# Notes on a minibinder for an IPExxxVDY family protein from Flavobacteriia

Target sequence: MCHFKIINRTSNGFLLFCPKRNLYNVSFNNLTFNFDPSEMFSFISFLDKIDTNYWEKEYENSIYEKKIPIPTLQSNFIILLNRNELNELRILLDFKTLKQLLKSGEINYKIIYN

Starting design, 67 residues: DPMTLPEARILARFILDQAGKDDPRLRDYRILSVAVQQLSEKVEEIVAQVRLKSGKRATLIITIEYN

Predicted structure:
């Protein structure tokens, strides 16, 4: 049985870890990602390198309100964030280098059949 | 700042999907309802009512104890 941990939580997201499966679940607004540790590190590294000013300028005159593209594993599917959402997502995922987590805890569950 | 109902539903679905990898009764399910109750300053409880593919009901009880 997987004993989930909440590693961190923000206003619009939570980060779960299952030690037995070595699996991260990132929930942020209407999005959910399942990552192994190498995928998680790659995602964090990608977010850290985003030039928000460049993308806000690039899309300045576009119809899109949210101007920062986040690619997914689906080549025809791109997530758009605004600056505040990207900053919050960076904070949510900064669990290894930050001095302090915002909110963490333990998850226990049971399922009662019928 | 308790967990919102949409967040609680997402958490319940994730837990059921992971539990279903080990339990075929949970392979297909539908969440019927979700409720969130803060039991204390550091403890939240989420209760999800679930219908299984068999037509039977199950109750998922999640306890979150924050540090």
């Amino acid at each position: 049985m997987c004993h989930f941990k909440i590693i961190n939580r923000t206003s619009n997201g939570f980060l779960l870890f299952c030690p037995k499966r070595n699996l991260y679940n990132v929930s942020f607004n209407n999005l959910t990602f399942n990552f192994d540790p190498s995928e998680m590190f790659s995602f964090i590294s990608f977010l850290d390198k985003i030039d928000t000013n460049y993308w806000e300028k690039e899309y300045e005159n576009s119809i899109y309100e949210k101007k920062i593209p986040i690619p997914t594993l689906q080549s025809n599917f791109i997530i758009l964030l605004n600056r505040n959402e990207l900053n919050e997502l960076r904070i949510l995922l900064d669990f290894k280098t930050l001095k302090q987590l915002l909110k963490s805890g333990e998850i226990n569950y049971k399922i009662i059949y019928n | 700042d308790p967990m919102t109902l949409p967040e609680a539903r997402i958490l319940a679905r994730f837990i059921l999907d992971q539990a279903g990898k080990d339990d075929p009764r949970l392979r297909d399910y539908r969440i019927l309802s979700v409720a969130v109750q803060q039991l204390s300053e550091k403890v939240e409880e989420i209760v999800a009512q679930v219908r299984l593919k068999s037509g039977k009901r199950a109750t998922l009880i999640i306890t979150i104890e924050y540090n």

The structures and outcomes in these notes are all a structure prediction model's output; no assay has measured any binding.

## Helix 1 and strand 3, facing the target's Y109 to Y113

The first candidate carried one mutation, A to L at position 19. In the starting design, A19 sat on the binder's helix 1 and packed against the target's Y109. The change is predicted to be tolerated, with no clear shift either way, so the starting design remained the best design so far. L19 still rested on Y109. Elsewhere, the binder's A58 picked up the target's I111, while the salt bridge from the binder's E44 to the target's R9 was no longer seen. The larger greasy side chain probably suited the aromatic ring about as well as alanine did.

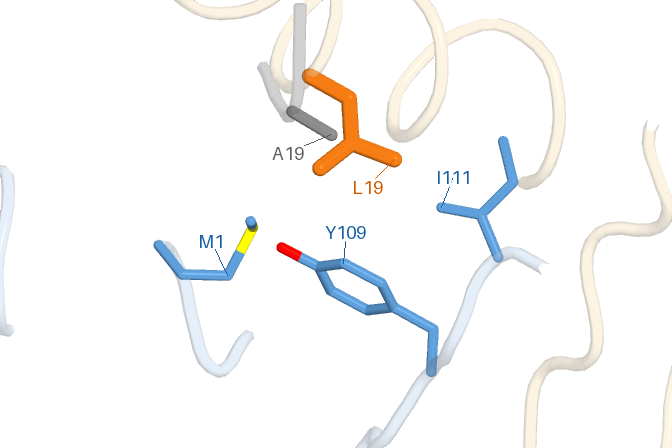
A to L at position 19, with the old side chain in gray, the new one in orange and the target's M1, Y109 and I111 in blue. These views use one predicted model apiece and draw its polar contacts as dashes; the description keeps to bonds found in a majority of the models.

The next candidate changed A to Y at position 58. A58 lies on the binder's strand 3, where it touched the target's Y113, between two residues whose backbones pair with the target's edge strand. This mutation is predicted to be damaging, and the best design so far was kept. The model found no placement for Y58 that it could trust. A likely reason is size: tyrosine is far bulkier than alanine, and this spot lies close against the target.

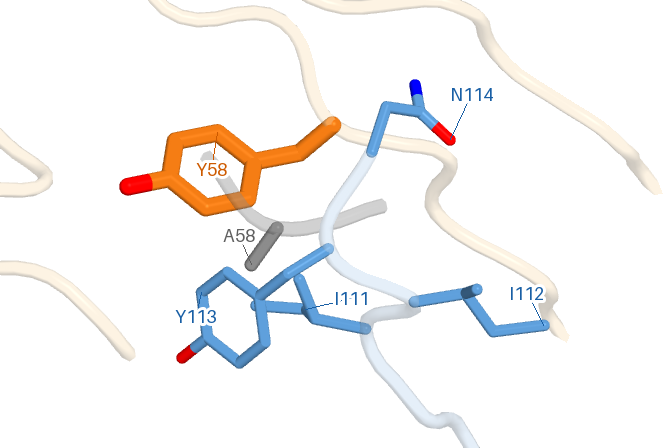
A to Y at position 58, shown with the target's I111, I112, Y113 and N114.

Two mutations came together in the following candidate: L to W at position 11 and I to T at position 61. L11, on helix 1, packed on the target's F14 and I107. I61, on strand 3, packed on the target's K110 and paired with it backbone to backbone. The pair is expected to make a weaker binder, and it was not carried forward. Neither new residue had a reliable position. Tryptophan is much larger than leucine, and threonine is more polar than isoleucine; either change could have hurt, and this candidate cannot separate them.

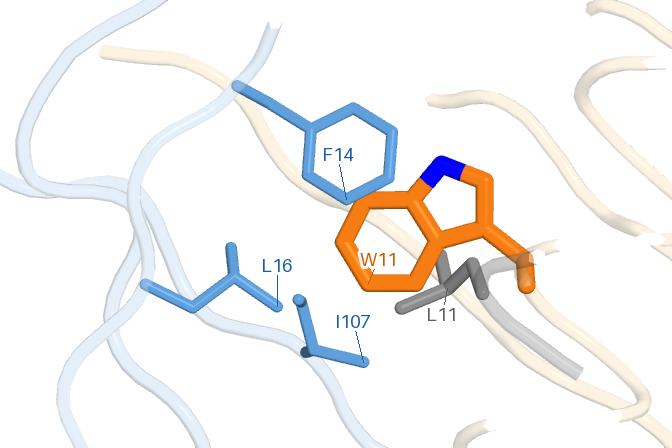
L to W at position 11, shown with the target's F14, L16 and I107.

## The end of strand 3 and the two ends of the helix 1 contact

Y to V at position 66 came next. Y66, near the binder's C-terminus, packed on the target's I6 and K103 and hydrogen-bonded to its R9. The predicted effect is neutral, and the best design so far stayed in place. V66 came only lightly near the target's S104 and G105. Side-chain hydrogen bonds from the binder's Q18 to R21 and from its N67 to S104 also disappeared, while the binder's F14 gained contact with the target's N34. Valine cannot replace tyrosine's hydrogen bond, so that bond probably contributed little to the prediction.

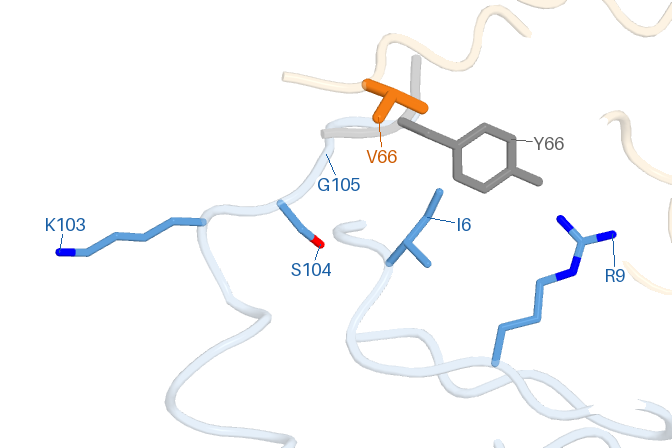
Y to V at position 66, shown with the target's I6, R9, K103, S104 and G105.

Another candidate paired D to W at position 22 with D to I at position 23. D22, at the end of helix 1, formed a salt bridge with the target's R21. D23, in the loop that follows, hydrogen-bonded to the target's Y113. Together these mutations are computed to be unfavorable, and they were dropped. The model was unsure where either new side chain belonged. Both replacements remove a negative charge, which probably matters beside an arginine, although the two effects were not isolated.

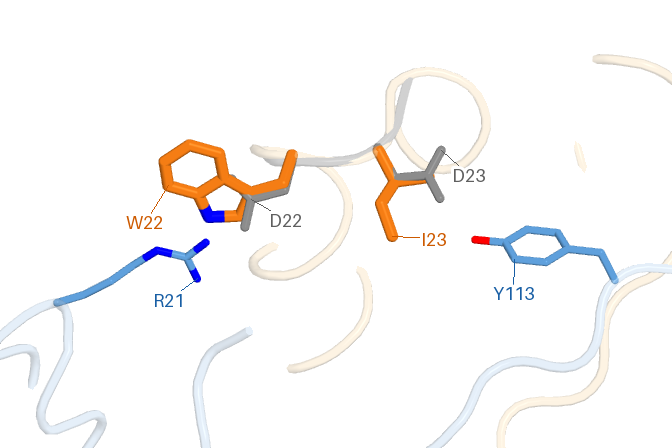
D to W at position 22 and D to I at position 23, laid onto the earlier design's pose with the target's R21 and Y113.

Next, I to W at position 15 was combined with K to T at position 56. I15, on helix 1, packed on the target's F4 and Y109, whereas K56, on strand 3, made only marginal contact with N114. The predicted effect is negative, and the best design so far did not change. Neither replacement could be placed with confidence. Because K56 had so little contact to lose, the bulk of tryptophan at position 15 is the likelier problem, but that remains an inference.

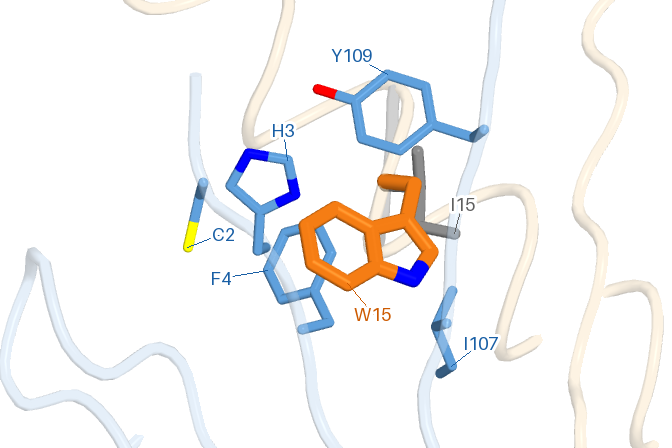
I to W at position 15, laid onto the earlier design's pose with the target's C2, H3, F4, I107 and Y109.

## Strands 1 to 3

Q to R at position 37 tested a residue on strand 1 that had no lasting contact with the target. The mutation is predicted to be neutral, and it was not adopted. R37 made no lasting contact either, although the binder's I10 now packed on the target's F14. A side chain this far from the partner would be expected to have little influence.

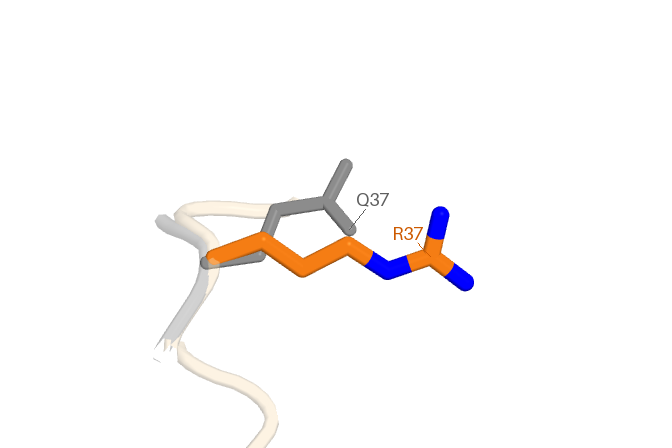
Q to R at position 37, with no target residue close enough to be drawn.

The next candidate joined L to F at position 60 with N to D at position 67. L60, on strand 3, packed on the target's Y109. N67, the binder's last residue, packed on the target's S104 and hydrogen-bonded to it through both backbone and side chain. The double change is expected to be a weaker binder, so the best design so far was retained. Its new side chains had no dependable pose. The added ring at 60 and the added charge at 67 are both plausible causes, and nothing here tells them apart.

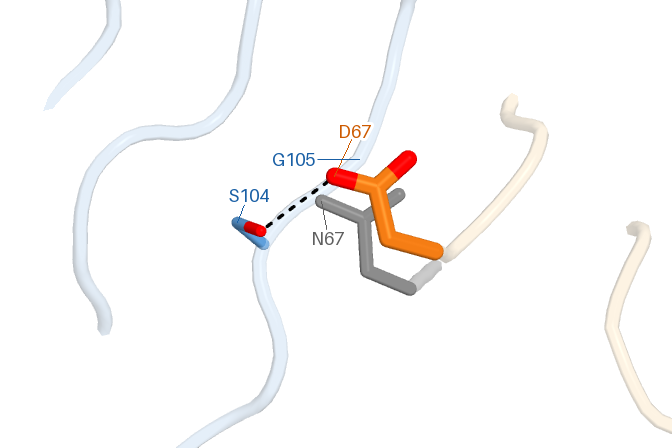
N to D at position 67, shown with the target's S104 and G105.

Position 60 was changed again, this time L to Y, alongside E to G at position 44. L60 still packed on the target's Y109, and E44, on strand 2, formed a salt bridge with R9. This combination is predicted to be strongly damaging and was set aside. Neither residue was placed convincingly. Glycine has no charge to offer R9, and tyrosine is larger and more polar than leucine, so each may have contributed.

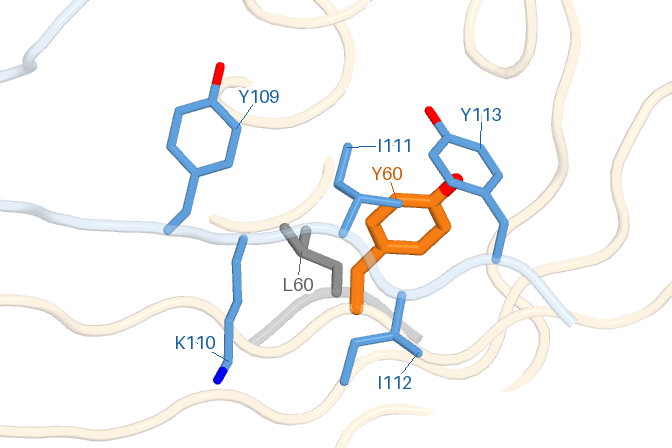
L to Y at position 60, laid onto the earlier design's pose with the target's Y109, K110, I111, I112 and Y113.

Then came L to E at position 52 with Y to Q at position 66. L52, on strand 2, packed on the target's Y113; Y66 held its contacts with I6, K103 and R9. The candidate is computed to be unfavorable, leaving the best design so far unchanged. The model gave no trustworthy pose for E52 or Q66. Since losing the tyrosine for valine had been tolerated, the charge placed beside Y113 is the likelier fault, though L52E was never tried alone.

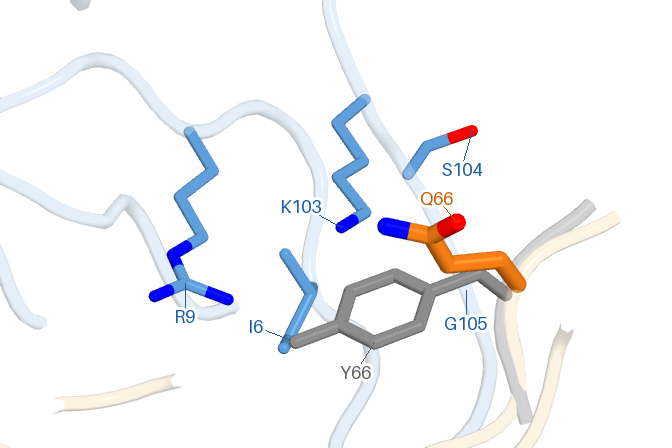
Y to Q at position 66, laid onto the earlier design's pose with the target's I6, R9, K103, S104 and G105.

## The target-facing side of helix 1

A single mutation, E to Q at position 7, was made near the start of helix 1. E7 had formed a salt bridge with the target's R9. The change is predicted to be highly advantageous, and this candidate became the best design so far. Q7 gave up the salt bridge, and its side chain hydrogen-bonded to the backbone of the target's S11 instead. The binder's I10 gained the target's F14, while its I64 lost I6. A neutral, polar side chain may suit this stretch better than a charged one, but the contacts alone do not account for so large a gain.

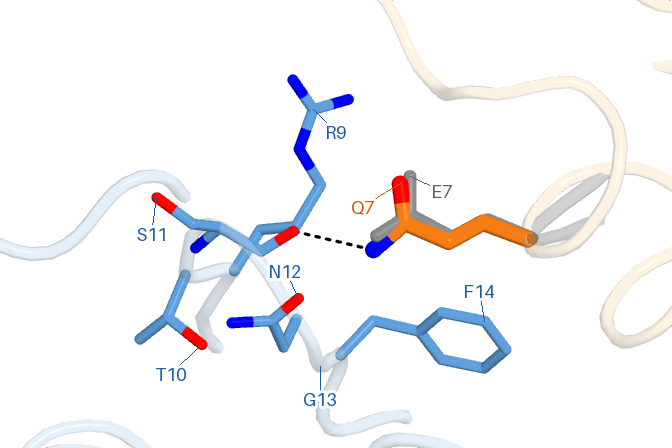
E to Q at position 7, shown with the target's R9, T10, S11, N12, G13 and F14.

With Q7 in place, Q to F was tried at position 18, farther along helix 1. Q18 packed on the target's F4, and its backbone hydrogen-bonded to R21. The predicted effect is strongly negative, so the mutation was not kept. F18 packed on both C2 and F4, but the backbone bond to R21 was gone, as was the contact between the binder's L26 and I111. More greasy contact did not help here, and the contacts only partly explain the size of the drop.

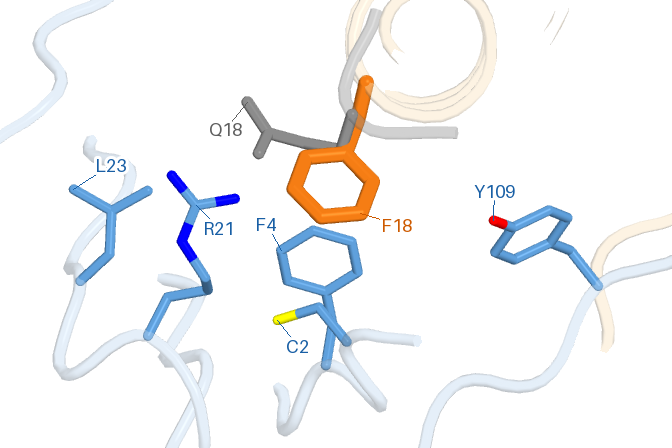
Q to F at position 18, shown with the target's C2, F4, R21, L23 and Y109.

Position 11 returned with L to F, together with D to S at position 22. In the best design so far, L11 packed on the target's F14 and L16, and D22 formed its salt bridge with R21. The pair is expected to be a much weaker binder, and it was rejected. F11 kept F14 and touched I107 rather than L16, while S22 had no lasting contact. The bulkier ring and the lost negative charge may each have contributed; the candidate does not divide the blame.

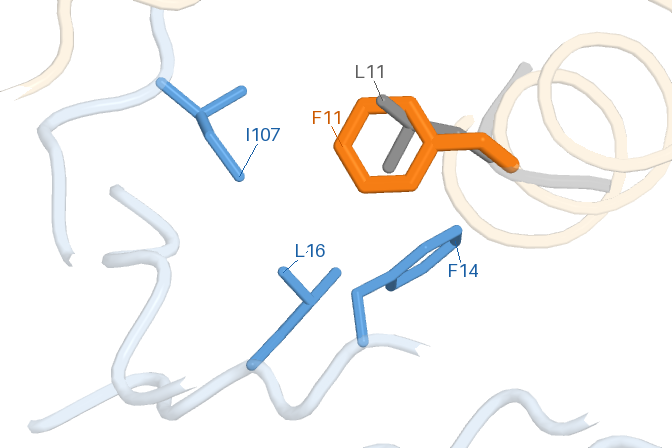
L to F at position 11, shown with the target's F14, L16 and I107.

## Strand 3 and the first half of helix 1

I to V at position 64 was a small trim on strand 3, where I64 packed on the target's I107. It is predicted to be damaging, and the best design so far stood. V64 still packed on I107, so the list of contacts does not explain the result. Valine is slightly smaller than isoleucine, and perhaps it fills the space less well.

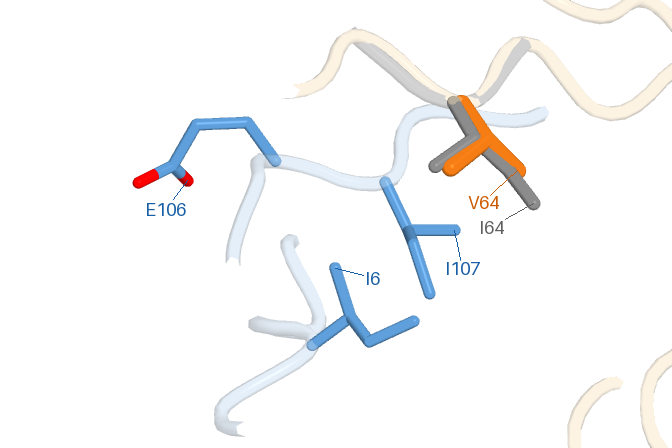
I to V at position 64, shown with the target's I6, E106 and I107.

The following candidate combined F to P at position 14 with K to A at position 53. The binder's F14, on helix 1, packed on the target's F4, L16 and N25. K53, in a loop, had no lasting contact. The pair is predicted to be advantageous, and it was carried forward as the new best design so far. P14 kept L16 and N25 but lost F4, and A53 touched nothing. Nearby, M3 gained the target's R9 and F14, and Q7 gained a hydrogen bond to R9; D1, I15 and I64 each lost a contact. Proline is usually awkward within a helix, and these mixed changes do not clearly explain the gain.

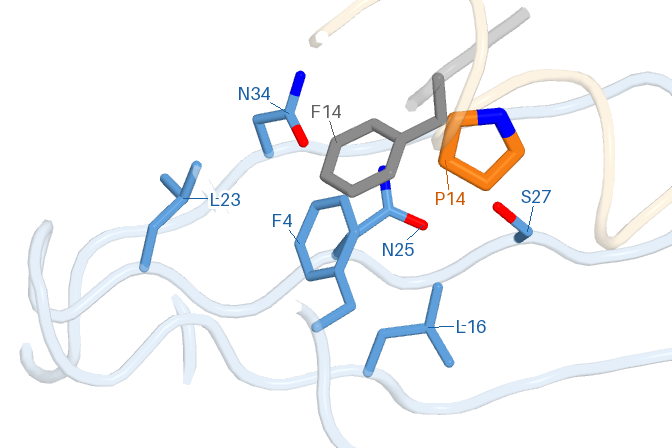
F to P at position 14, shown with the target's F4, L16, L23, N25, S27 and N34.

Next, P to K at position 6 was joined by Y to D at position 66. P6, at the start of helix 1, had no lasting contact, while Y66 hydrogen-bonded to the target's R9 and packed on K103. The candidate is computed to be favorable, and it became the best design so far. K6 hydrogen-bonded to the target's N12 and N29, and D66 formed a salt bridge with R9. In exchange, M3 lost R9, and Q7 lost its hydrogen bonds to R9 and to the backbone of S11. Opposite charges at D66 and R9 probably helped, but the share owed to K6 is unknown.

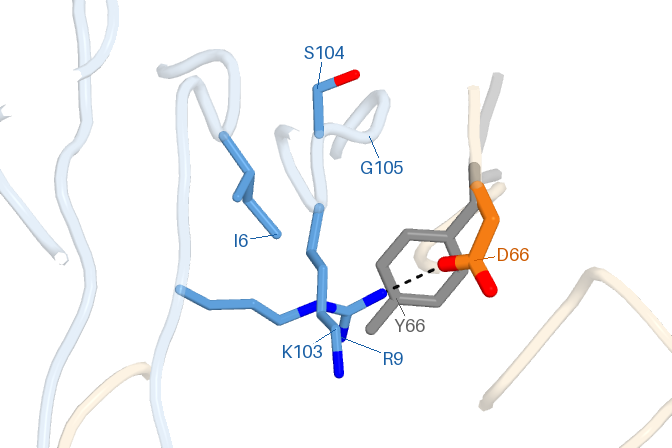
Y to D at position 66, shown with the target's I6, R9, K103, S104 and G105.

L to V at position 11 was then made alone. L11 packed on the target's F14 and L16. The mutation is predicted to be severely damaging, and the best design so far was kept. V11 had no pose the model could stand behind. Valine is shorter than leucine and probably fills less of the space beside these two greasy residues.

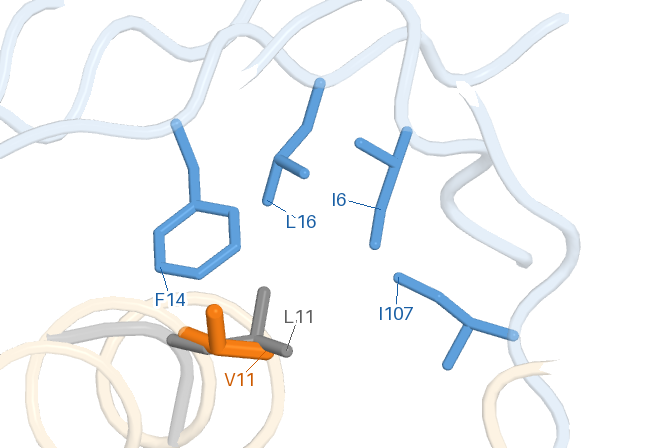
L to V at position 11, laid onto the earlier design's pose with the target's I6, F14, L16 and I107.

Another candidate changed P to N at position 14 and D to E at position 66. P14 packed on the target's L16 and N25, and D66 held the salt bridge with R9. Together the mutations are expected to give a much weaker binder, and they were discarded. N14 hydrogen-bonded to N25, S27 and T32, yet E66 only grazed S104 and G105. D22 regained its salt bridge with R21, but K6 lost N29. Losing the charge pair with R9 may have cost more than the new polar contacts returned, although the two mutations were not separated.

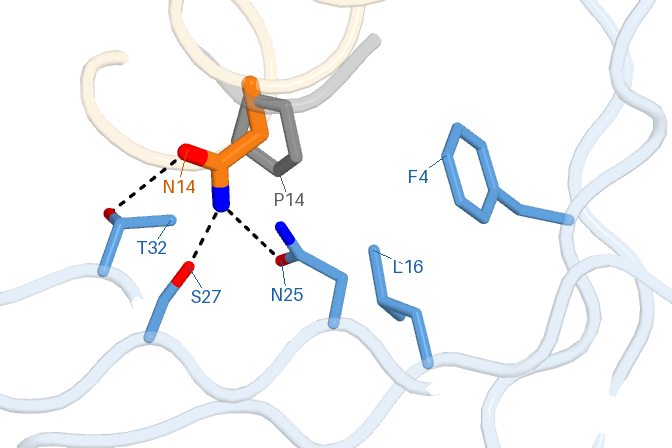
P to N at position 14, shown with the target's F4, L16, N25, S27 and T32.

The best design overall was therefore the one carrying P6K, E7Q, F14P, K53A and Y66D, predicted to be a far stronger binder than the starting design.

Final design: DPMTLKQARILARPILDQAGKDDPRLRDYRILSVAVQQLSEKVEEIVAQVRLASGKRATLIITIEDN

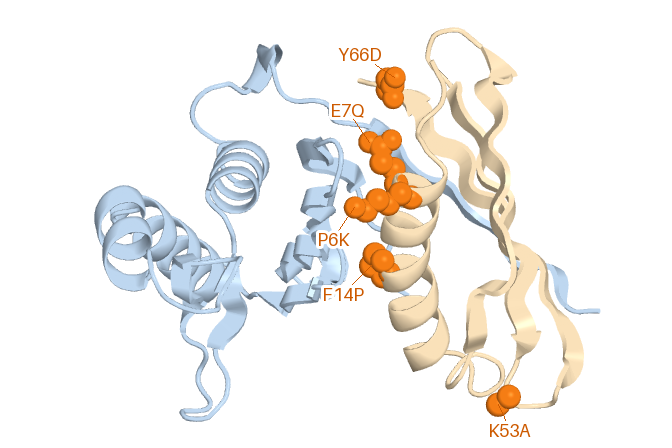
The whole final complex, with the target in pale blue, the binder in pale orange and the side chains that differ from the start as orange spheres.

## What this target wants from a binder

The predictions favor a binder whose strand 3 pairs backbone to backbone with the target's edge strand, from S104 to N114, while helix 1 covers the greasy patch around F4, F14 and L16.

On helix 1, position 11 favors leucine: valine alone was strongly unfavorable, and the candidates with phenylalanine or tryptophan also fell. Position 15 appears to want a medium-sized greasy residue, and position 18 favors glutamine over phenylalanine. Glutamine at position 7 has the clearest support, because it was tested alone. Lysine at 6 and proline at 14 belong to favored combinations, so their own contributions remain uncertain.

On the strands, the predictions favor a small residue at 58, isoleucine at 64, and probably leucine at 52 and 60, facing the target's tyrosines. Position 66 is more forgiving: valine matched tyrosine, and aspartate, which can pair with R9, came with a gain. Glutamate there came with a loss, so negative charge alone is not enough.

The predictions advise against bulky aromatic residues in closely packed spots, and probably against charge beside Y113. Replacing the acidic residues at 22 and 23 also looks risky, though those changes were never tested singly.